# Minibinder mutations against an anti-sigma factor antagonist

Target, an anti-sigma factor antagonist from Eubacteriales (possibly one domain of it): MQIQTAKKQKTLRLKGEIDHHTAEALRRKMDKLIGDEQPDRLILDFSEVNLMDSSGIGLILGRYKKLKKNGAELCVTNLNRQIDKVFRLAGLYQIIKKVK

Starting design, a minibinder of 78 residues: SALERFGLSPEEVRLASATLAVYIDQIGPRRAAELSLEELMAELRDVAEEEGYDADEDEWRFFRANAREFVRRALARQ

The site was a largely helical face of the target. Helix 2 of the binder lay along target Ser54, Ile57, Leu61, Tyr64, Lys68, Gln94 and Ile95. Binder helices 4 and 5 and the loop between them met a basic region that included target Arg27, Arg63, Lys65 and Lys69. All structures and binding outcomes here came from computation, not experiment.

1. The first mutant was E11F, in helix 2, where binder Glu11 had a hydrogen bond to target Tyr64 and a salt bridge with target Lys68. Predicted affinity fell, and the starting design remained the running best. The phenylalanine lay against target Tyr64, Lys68 and Ile95. Polar contacts had been exchanged for nonpolar ones, but that alone did not establish the cause of the drop.

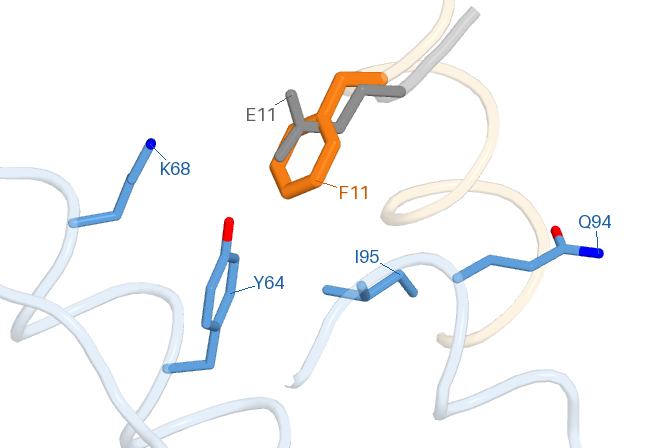
E11F beside target Tyr64, Lys68, Gln94 and Ile95, with the old side chain in gray, the new one in orange and target residues in blue. These views use one predicted model apiece and draw its polar contacts as dashes; the text goes by what most predictions agree on, which may be fewer bonds.

2. Q26A shortened binder Gln26, a helix 2 residue hydrogen-bonded to the backbone of target Ser54. Predicted binding was much weaker, and the mutation was dropped. Alanine made no lasting contact with the target, though binder Leu15 picked up target Lys65. The glutamine probably secured this end of the helix through a bond that a methyl group cannot form.

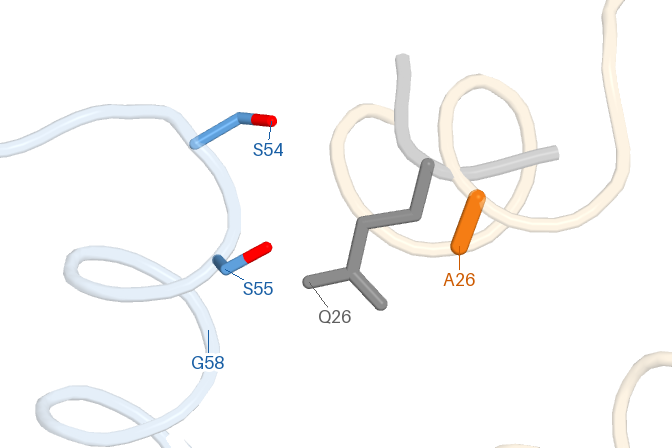
Q26A with target Ser54, Ser55 and Gly58.

3. In helix 5, E59S replaced binder Glu59, which formed a salt bridge with target Lys65. This mutant was a far poorer predicted binder than the running best. It could not be placed on the target with confidence, so its contacts were unknown. Serine lacks the charge and reach of glutamate, which suggested that the pairing with the lysine helped position the binder.

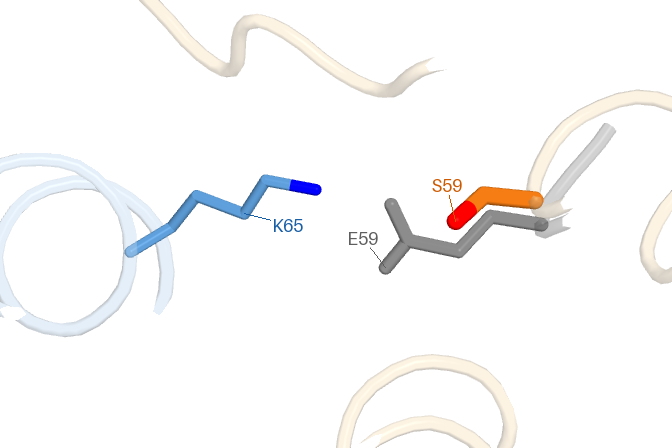
E59S with target Lys65.

4. A18L enlarged binder Ala18, which sat midway along helix 2 against target Leu61. Predicted affinity rose, and the mutant became the running best. Leucine kept that contact and also reached target Gly91 and Ile95. Elsewhere, binder Leu15 gained contact with target Lys65, and binder Asp54 added a backbone hydrogen bond to target Lys69. The larger side chain likely filled hydrophobic space that alanine had left empty.

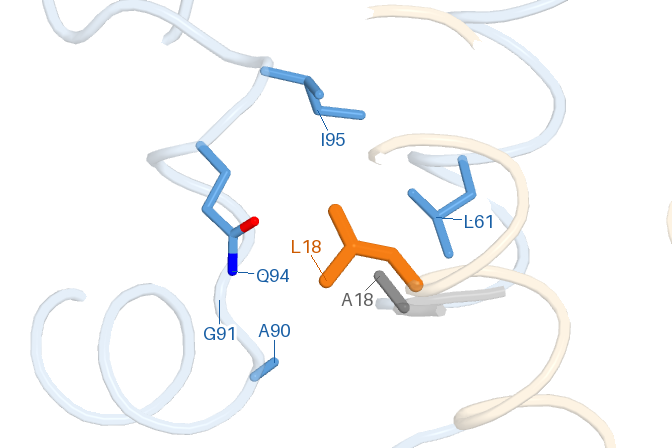
A18L among target Leu61, Ala90, Gly91, Gln94 and Ile95.

5. L15Y put an aromatic ring in place of binder Leu15, which rested on target Tyr64 and Lys65 from helix 2. The mutation was predicted to be very harmful and was not kept. Tyrosine touched the same residues, while the backbone hydrogen bond of binder Asp54 moved from target Lys69 to Lys65. The ring may have shifted how the binder sat, though such similar contacts explained little of so large a loss.

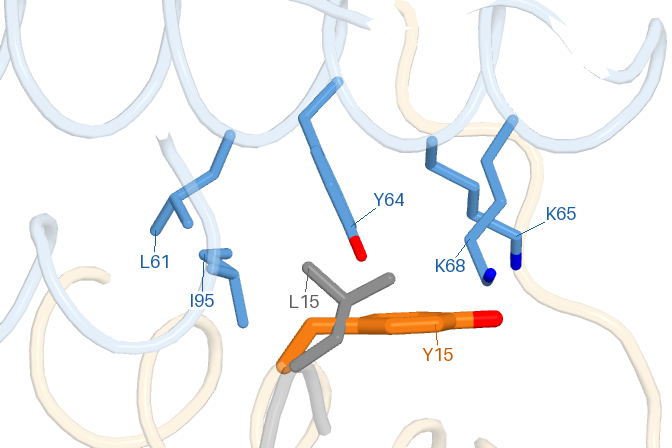
L15Y with target Leu61, Tyr64, Lys65, Lys68 and Ile95.

6. D56W changed binder Asp56, a loop residue that had a salt bridge with target Lys65 in the running best. Predicted affinity fell sharply, so the aspartate stayed. Tryptophan leaned on target Lys69 instead. Its bulk may have been hard to accommodate between the loop and the lysines, and the lost charge was not necessarily the main cost.

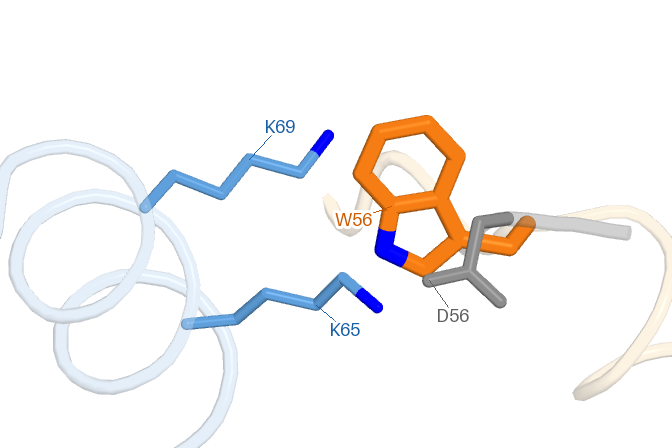
D56W with target Lys65 and Lys69.

7. R14I and L15I changed neighbours in helix 2, where binder Arg14 touched target Gln94 and binder Leu15 touched target Tyr64 and Lys65. The pair made a poorer predicted binder and was set aside. Both isoleucines reached target Ile95, but position 15 no longer met target Lys65. Binder Val22 lost target Leu61, and binder Glu51 lost its contact with target Gly58 and its hydrogen bond to the backbone of target Leu59. These distant losses suggested that the binder had shifted on the site.

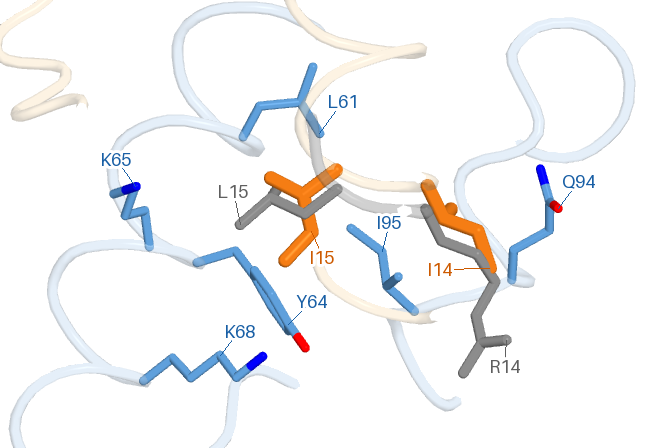
R14I and L15I with target Leu61, Tyr64, Lys65, Lys68, Gln94 and Ile95.

8. R14I was next made alone, again replacing the arginine that lay against target Gln94. Predicted binding was stronger, and R14I joined A18L in the running best. Isoleucine contacted target Gln94 and Ile95, although binder Val22 again lost target Leu61. A compact hydrophobic side chain probably suited the surface of target Ile95 better than a long, charged one. The comparison also pointed to L15I as the liability in mutant 7, perhaps because isoleucine branches closer to the backbone than leucine.

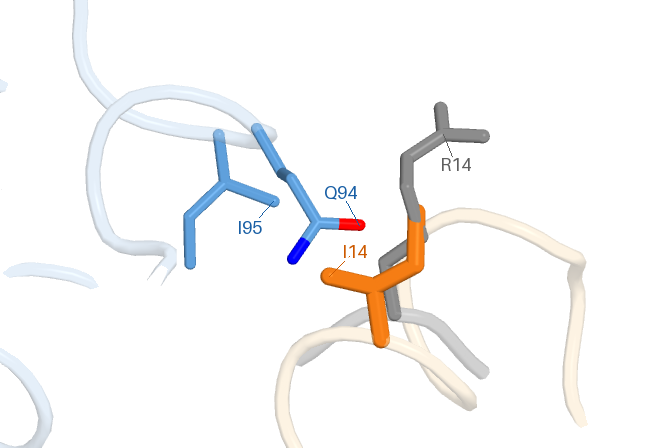
R14I with target Gln94 and Ile95.

9. E11N put a shorter, neutral residue in place of binder Glu11, the partner of target Tyr64 and Lys68. Predicted affinity was about the same, and the running best stood. Asparagine only grazed target Gln94 and Ile95. The glutamate's hydrogen bond and salt bridge thus seemed to add little, as is common where water competes for polar groups.

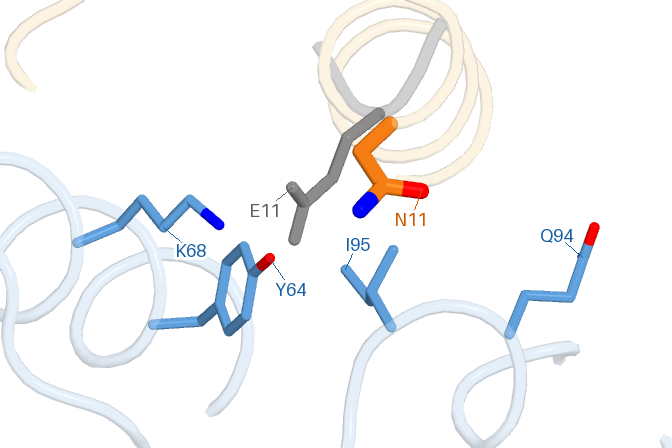
E11N with target Tyr64, Lys68, Gln94 and Ile95.

10. L18F came with A55M. Binder Leu18 was then nestled against target Leu61, Gly91, Leu92 and Ile95, while binder Ala55 in the loop just brushed target Lys65. Predicted binding was far weaker, and neither mutation was kept. Phenylalanine gained target Ala90 but lost Ile95, methionine remained marginal, and binder Asp54 gained a backbone hydrogen bond to target Lys65. The rigid ring may have fitted the hollow poorly, but its effect could not be separated from that of A55M.

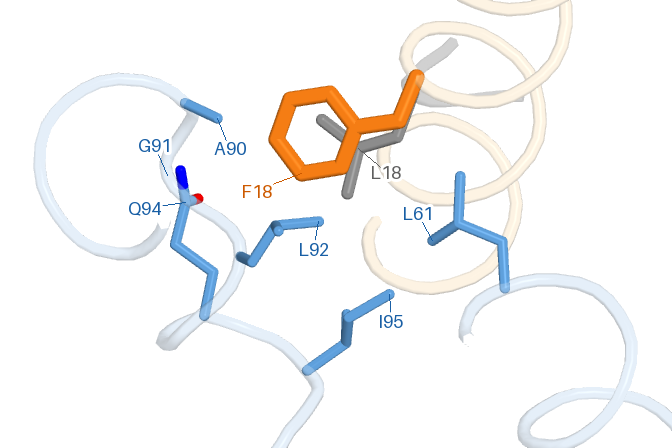
L18F among target Leu61, Ala90, Gly91, Leu92, Gln94 and Ile95.

11. E11D and D56T altered binder Glu11, bonded to target Tyr64 and Lys68, and binder Asp56, which at this stage only skimmed target Lys65. Together they were predicted to be harmless, but were not carried forward. Aspartate at position 11 made faint contact with target Lys68 and Ile95, and the threonine hardly met target Lys65. Neither original side chain seemed essential, which favored bulk as the explanation for D56W.

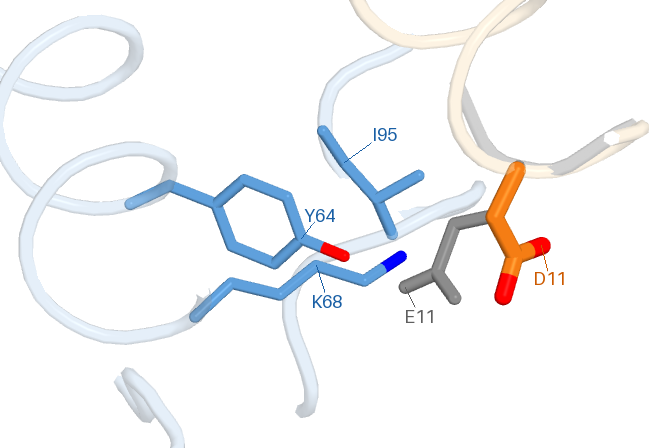
E11D with target Tyr64, Lys68 and Ile95.

12. E11W and T19I both lay in helix 2, where binder Glu11 bonded to target Tyr64 and Lys68 and binder Thr19 lightly touched target Leu61. Predicted binding was essentially unchanged, so the running best stayed. Tryptophan rested on target Tyr64 and Lys68, and isoleucine on target Leu61. Binder Asp54 traded its salt bridge with target Lys69 for a backbone hydrogen bond to target Lys65. Binder Glu51 lost its backbone bond to target Arg63, and binder Tyr53 lost target Leu61. Gains along the helix may have been cancelled by losses around the loop.

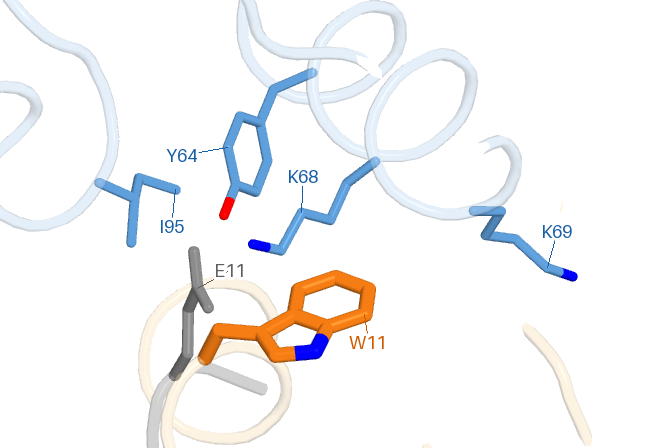
E11W with target Tyr64, Lys68, Lys69 and Ile95.

13. I14A and Y53N shrank binder Ile14, which contacted target Gln94 and Ile95, and binder Tyr53, a loop residue lying across target Leu61, Gly62 and Lys65. The result was a much poorer predicted binder, which was discarded. Alanine scarcely reached the isoleucine's partners, asparagine offered only a hydrogen bond to target Lys65, and binder Gly52 lost its backbone hydrogen bond to target Arg63. Reduced nonpolar packing was the likely cause, though each mutation's share was unknown.

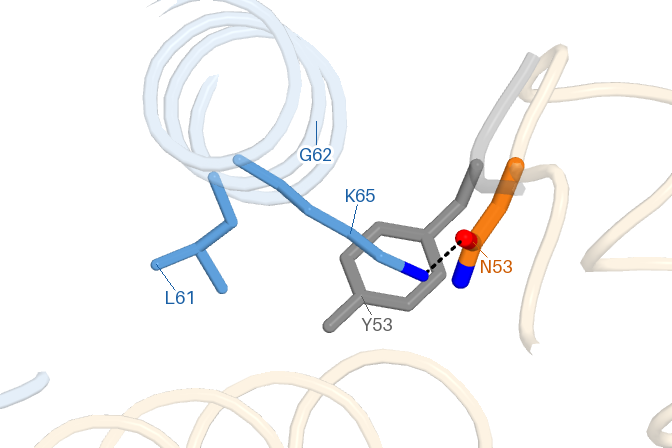
Y53N with target Leu61, Gly62 and Lys65.

14. D54S removed the charge of binder Asp54, the loop residue salt-bridged to target Lys69. Predicted affinity held level, and the mutation was not adopted. The serine made only glancing contact with target Lys65 and Lys69, so the salt bridge appeared dispensable.

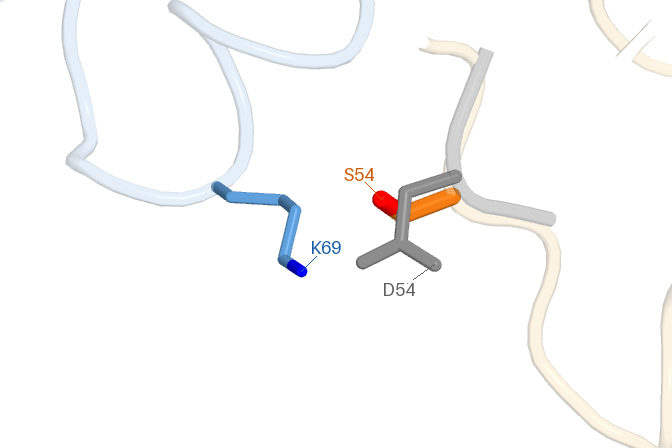
D54S with target Lys69.

15. E51D shortened binder Glu51 in helix 4, which lay on target Gly58 and made a backbone hydrogen bond to target Arg63. The mutation was predicted to be harmless, and the running best did not change. Aspartate kept the backbone bond but lost the glycine contact, suggesting that glutamate had gained little from covering that spot.

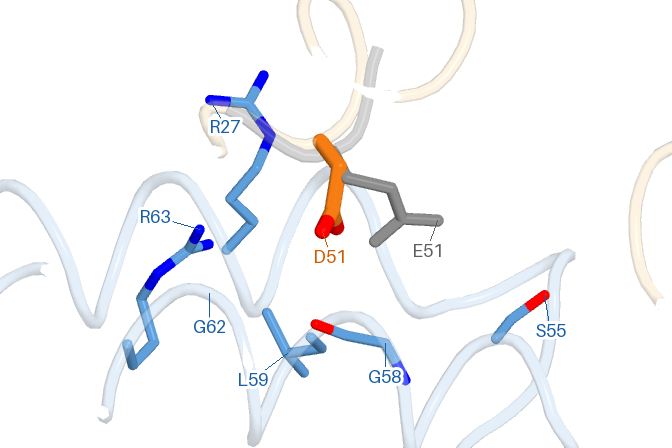
E51D with target Arg27, Ser55, Gly58, Leu59, Gly62 and Arg63.

16. Y23S was combined with E51F. Binder Tyr23 in helix 2 had no consistent target contact, while binder Glu51 met target Gly58 and Arg63 as before. The pair was predicted to be helpful, and both mutations entered the running best. The serine likewise found no steady partner, and phenylalanine lay on target Gly58 without the bond to Arg63. Binder Gln26 gained hydrogen bonds to target Ser54 and Ser55. A glycine leaves a flat patch on a helix that a ring can cover, which may explain the gain, but Y23S could also have helped indirectly, and neither mutation was tried alone.

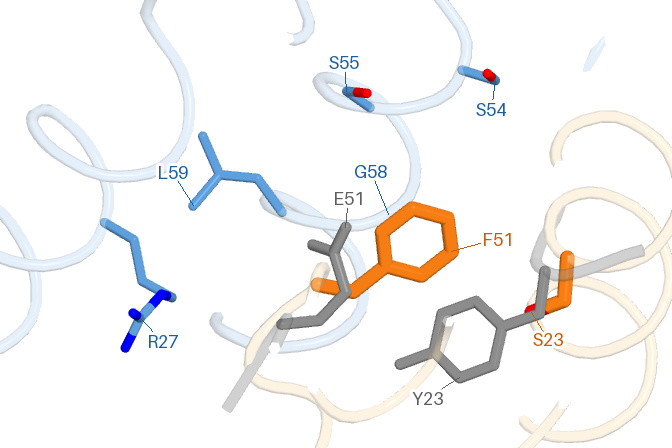
E51F and Y23S with target Arg27, Ser54, Ser55, Gly58 and Leu59.

17. D54N swapped binder Asp54, still paired with target Lys69, for its neutral amide. Predicted binding was neither stronger nor weaker, and aspartate was retained. Like serine, asparagine just brushed target Lys65 and Lys69, again implying that this position did not need a charge.

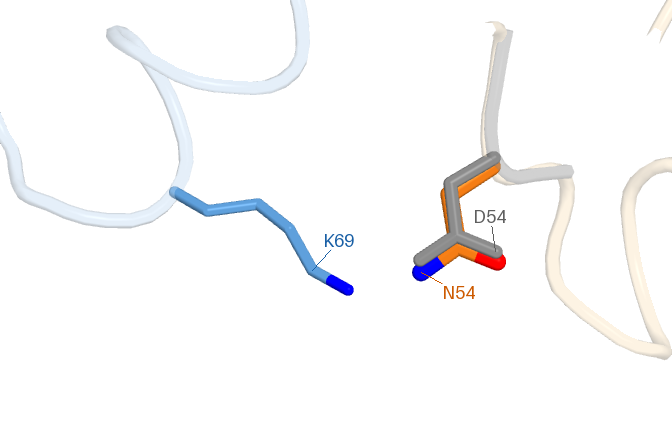
D54N with target Lys69.

18. I14L and Y53H replaced binder Ile14, against target Gln94 and Ile95, and binder Tyr53, against target Leu61, Gly62 and Lys65. Predicted affinity fell steeply, and the running best stood. Leucine kept the isoleucine's partners, but histidine lost target Leu61, and binder Leu15 lost target Ile95. The smaller, more polar ring may have covered the target helix less well, or the new leucine may have disturbed its neighbour. This mutant could not distinguish the two.

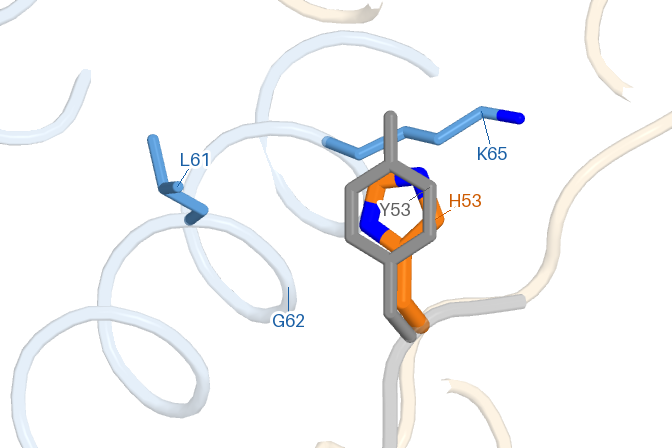
Y53H with target Leu61, Gly62 and Lys65.

19. L15F was paired with G52S. Binder Leu15 by then touched target Leu61, Tyr64, Lys65 and Ile95, and binder Gly52 in the loop had a backbone hydrogen bond to target Arg63. Predicted binding was weaker, and the pair was dropped. Both new residues kept those contacts, and serine added a hydrogen bond to target Arg27. Binder Tyr53 exchanged target Lys65 for Gly58, while binder Asp54 gained packing and a backbone hydrogen bond with target Lys69. Either the larger ring or the loss of a flexible glycine may have pushed the loop into a less favorable position.

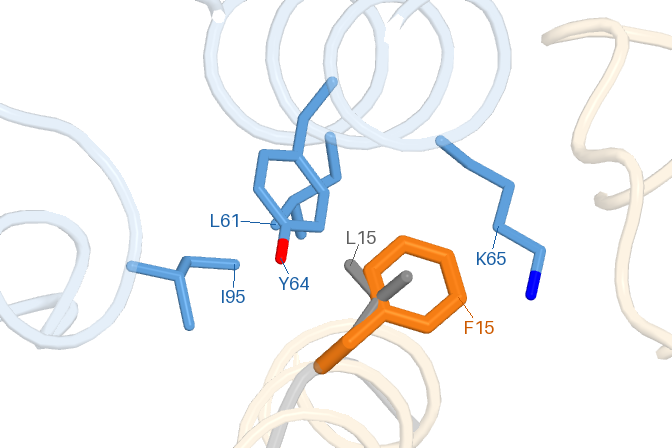
L15F with target Leu61, Tyr64, Lys65 and Ile95.

The best design overall was mutant 16, which carried R14I, A18L, Y23S and E51F and was a far better predicted binder than the start.

Final sequence: SALERFGLSPEEVILASLTLAVSIDQIGPRRAAELSLEELMAELRDVAEEFGYDADEDEWRFFRANAREFVRRALARQ

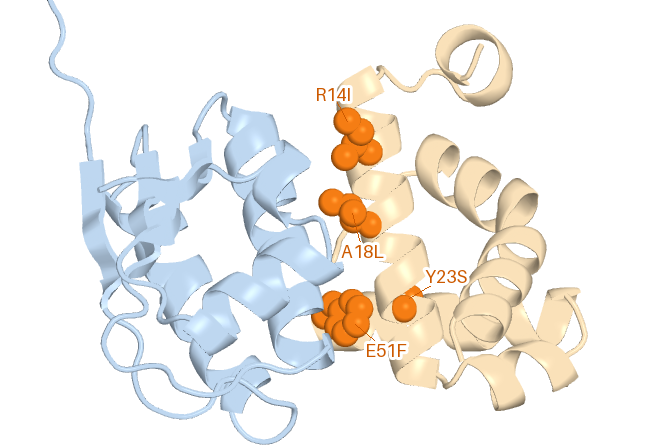
The final complex, with the target in pale blue, the binder in pale orange and the side chains changed by R14I, A18L, Y23S and E51F as orange spheres.

Against this target, the predictions favored medium-sized aliphatic side chains along helix 2. Binder Ile14, Leu15 and Leu18 covered the patch around target Leu61, Tyr64 and Ile95, and binder Val22 met target Ser54 and Ile57. They also favored designs with aromatic rings over the glycines of the target helix, binder Phe51 on target Gly58 and binder Tyr53 on target Gly62, although the evidence for both came from double mutants. The polar residues most worth keeping were binder Gln26, hydrogen-bonded to target Ser54 and Ser55, and binder Glu59, paired with target Lys65. Binder positions 11, 54 and 56 accepted small polar replacements with little change in predicted affinity.

The predictions disfavored trimming binder Gln26 or Glu59, and placing phenylalanine at binder position 11, tyrosine or isoleucine at 15, or tryptophan at 56. Double mutants with phenylalanine at 15 or 18, or a smaller polar residue at 53, were also poorer predicted binders. Added bulk or extra contacts did not reliably raise predicted affinity, and the fit of each side chain to its patch appeared to matter more.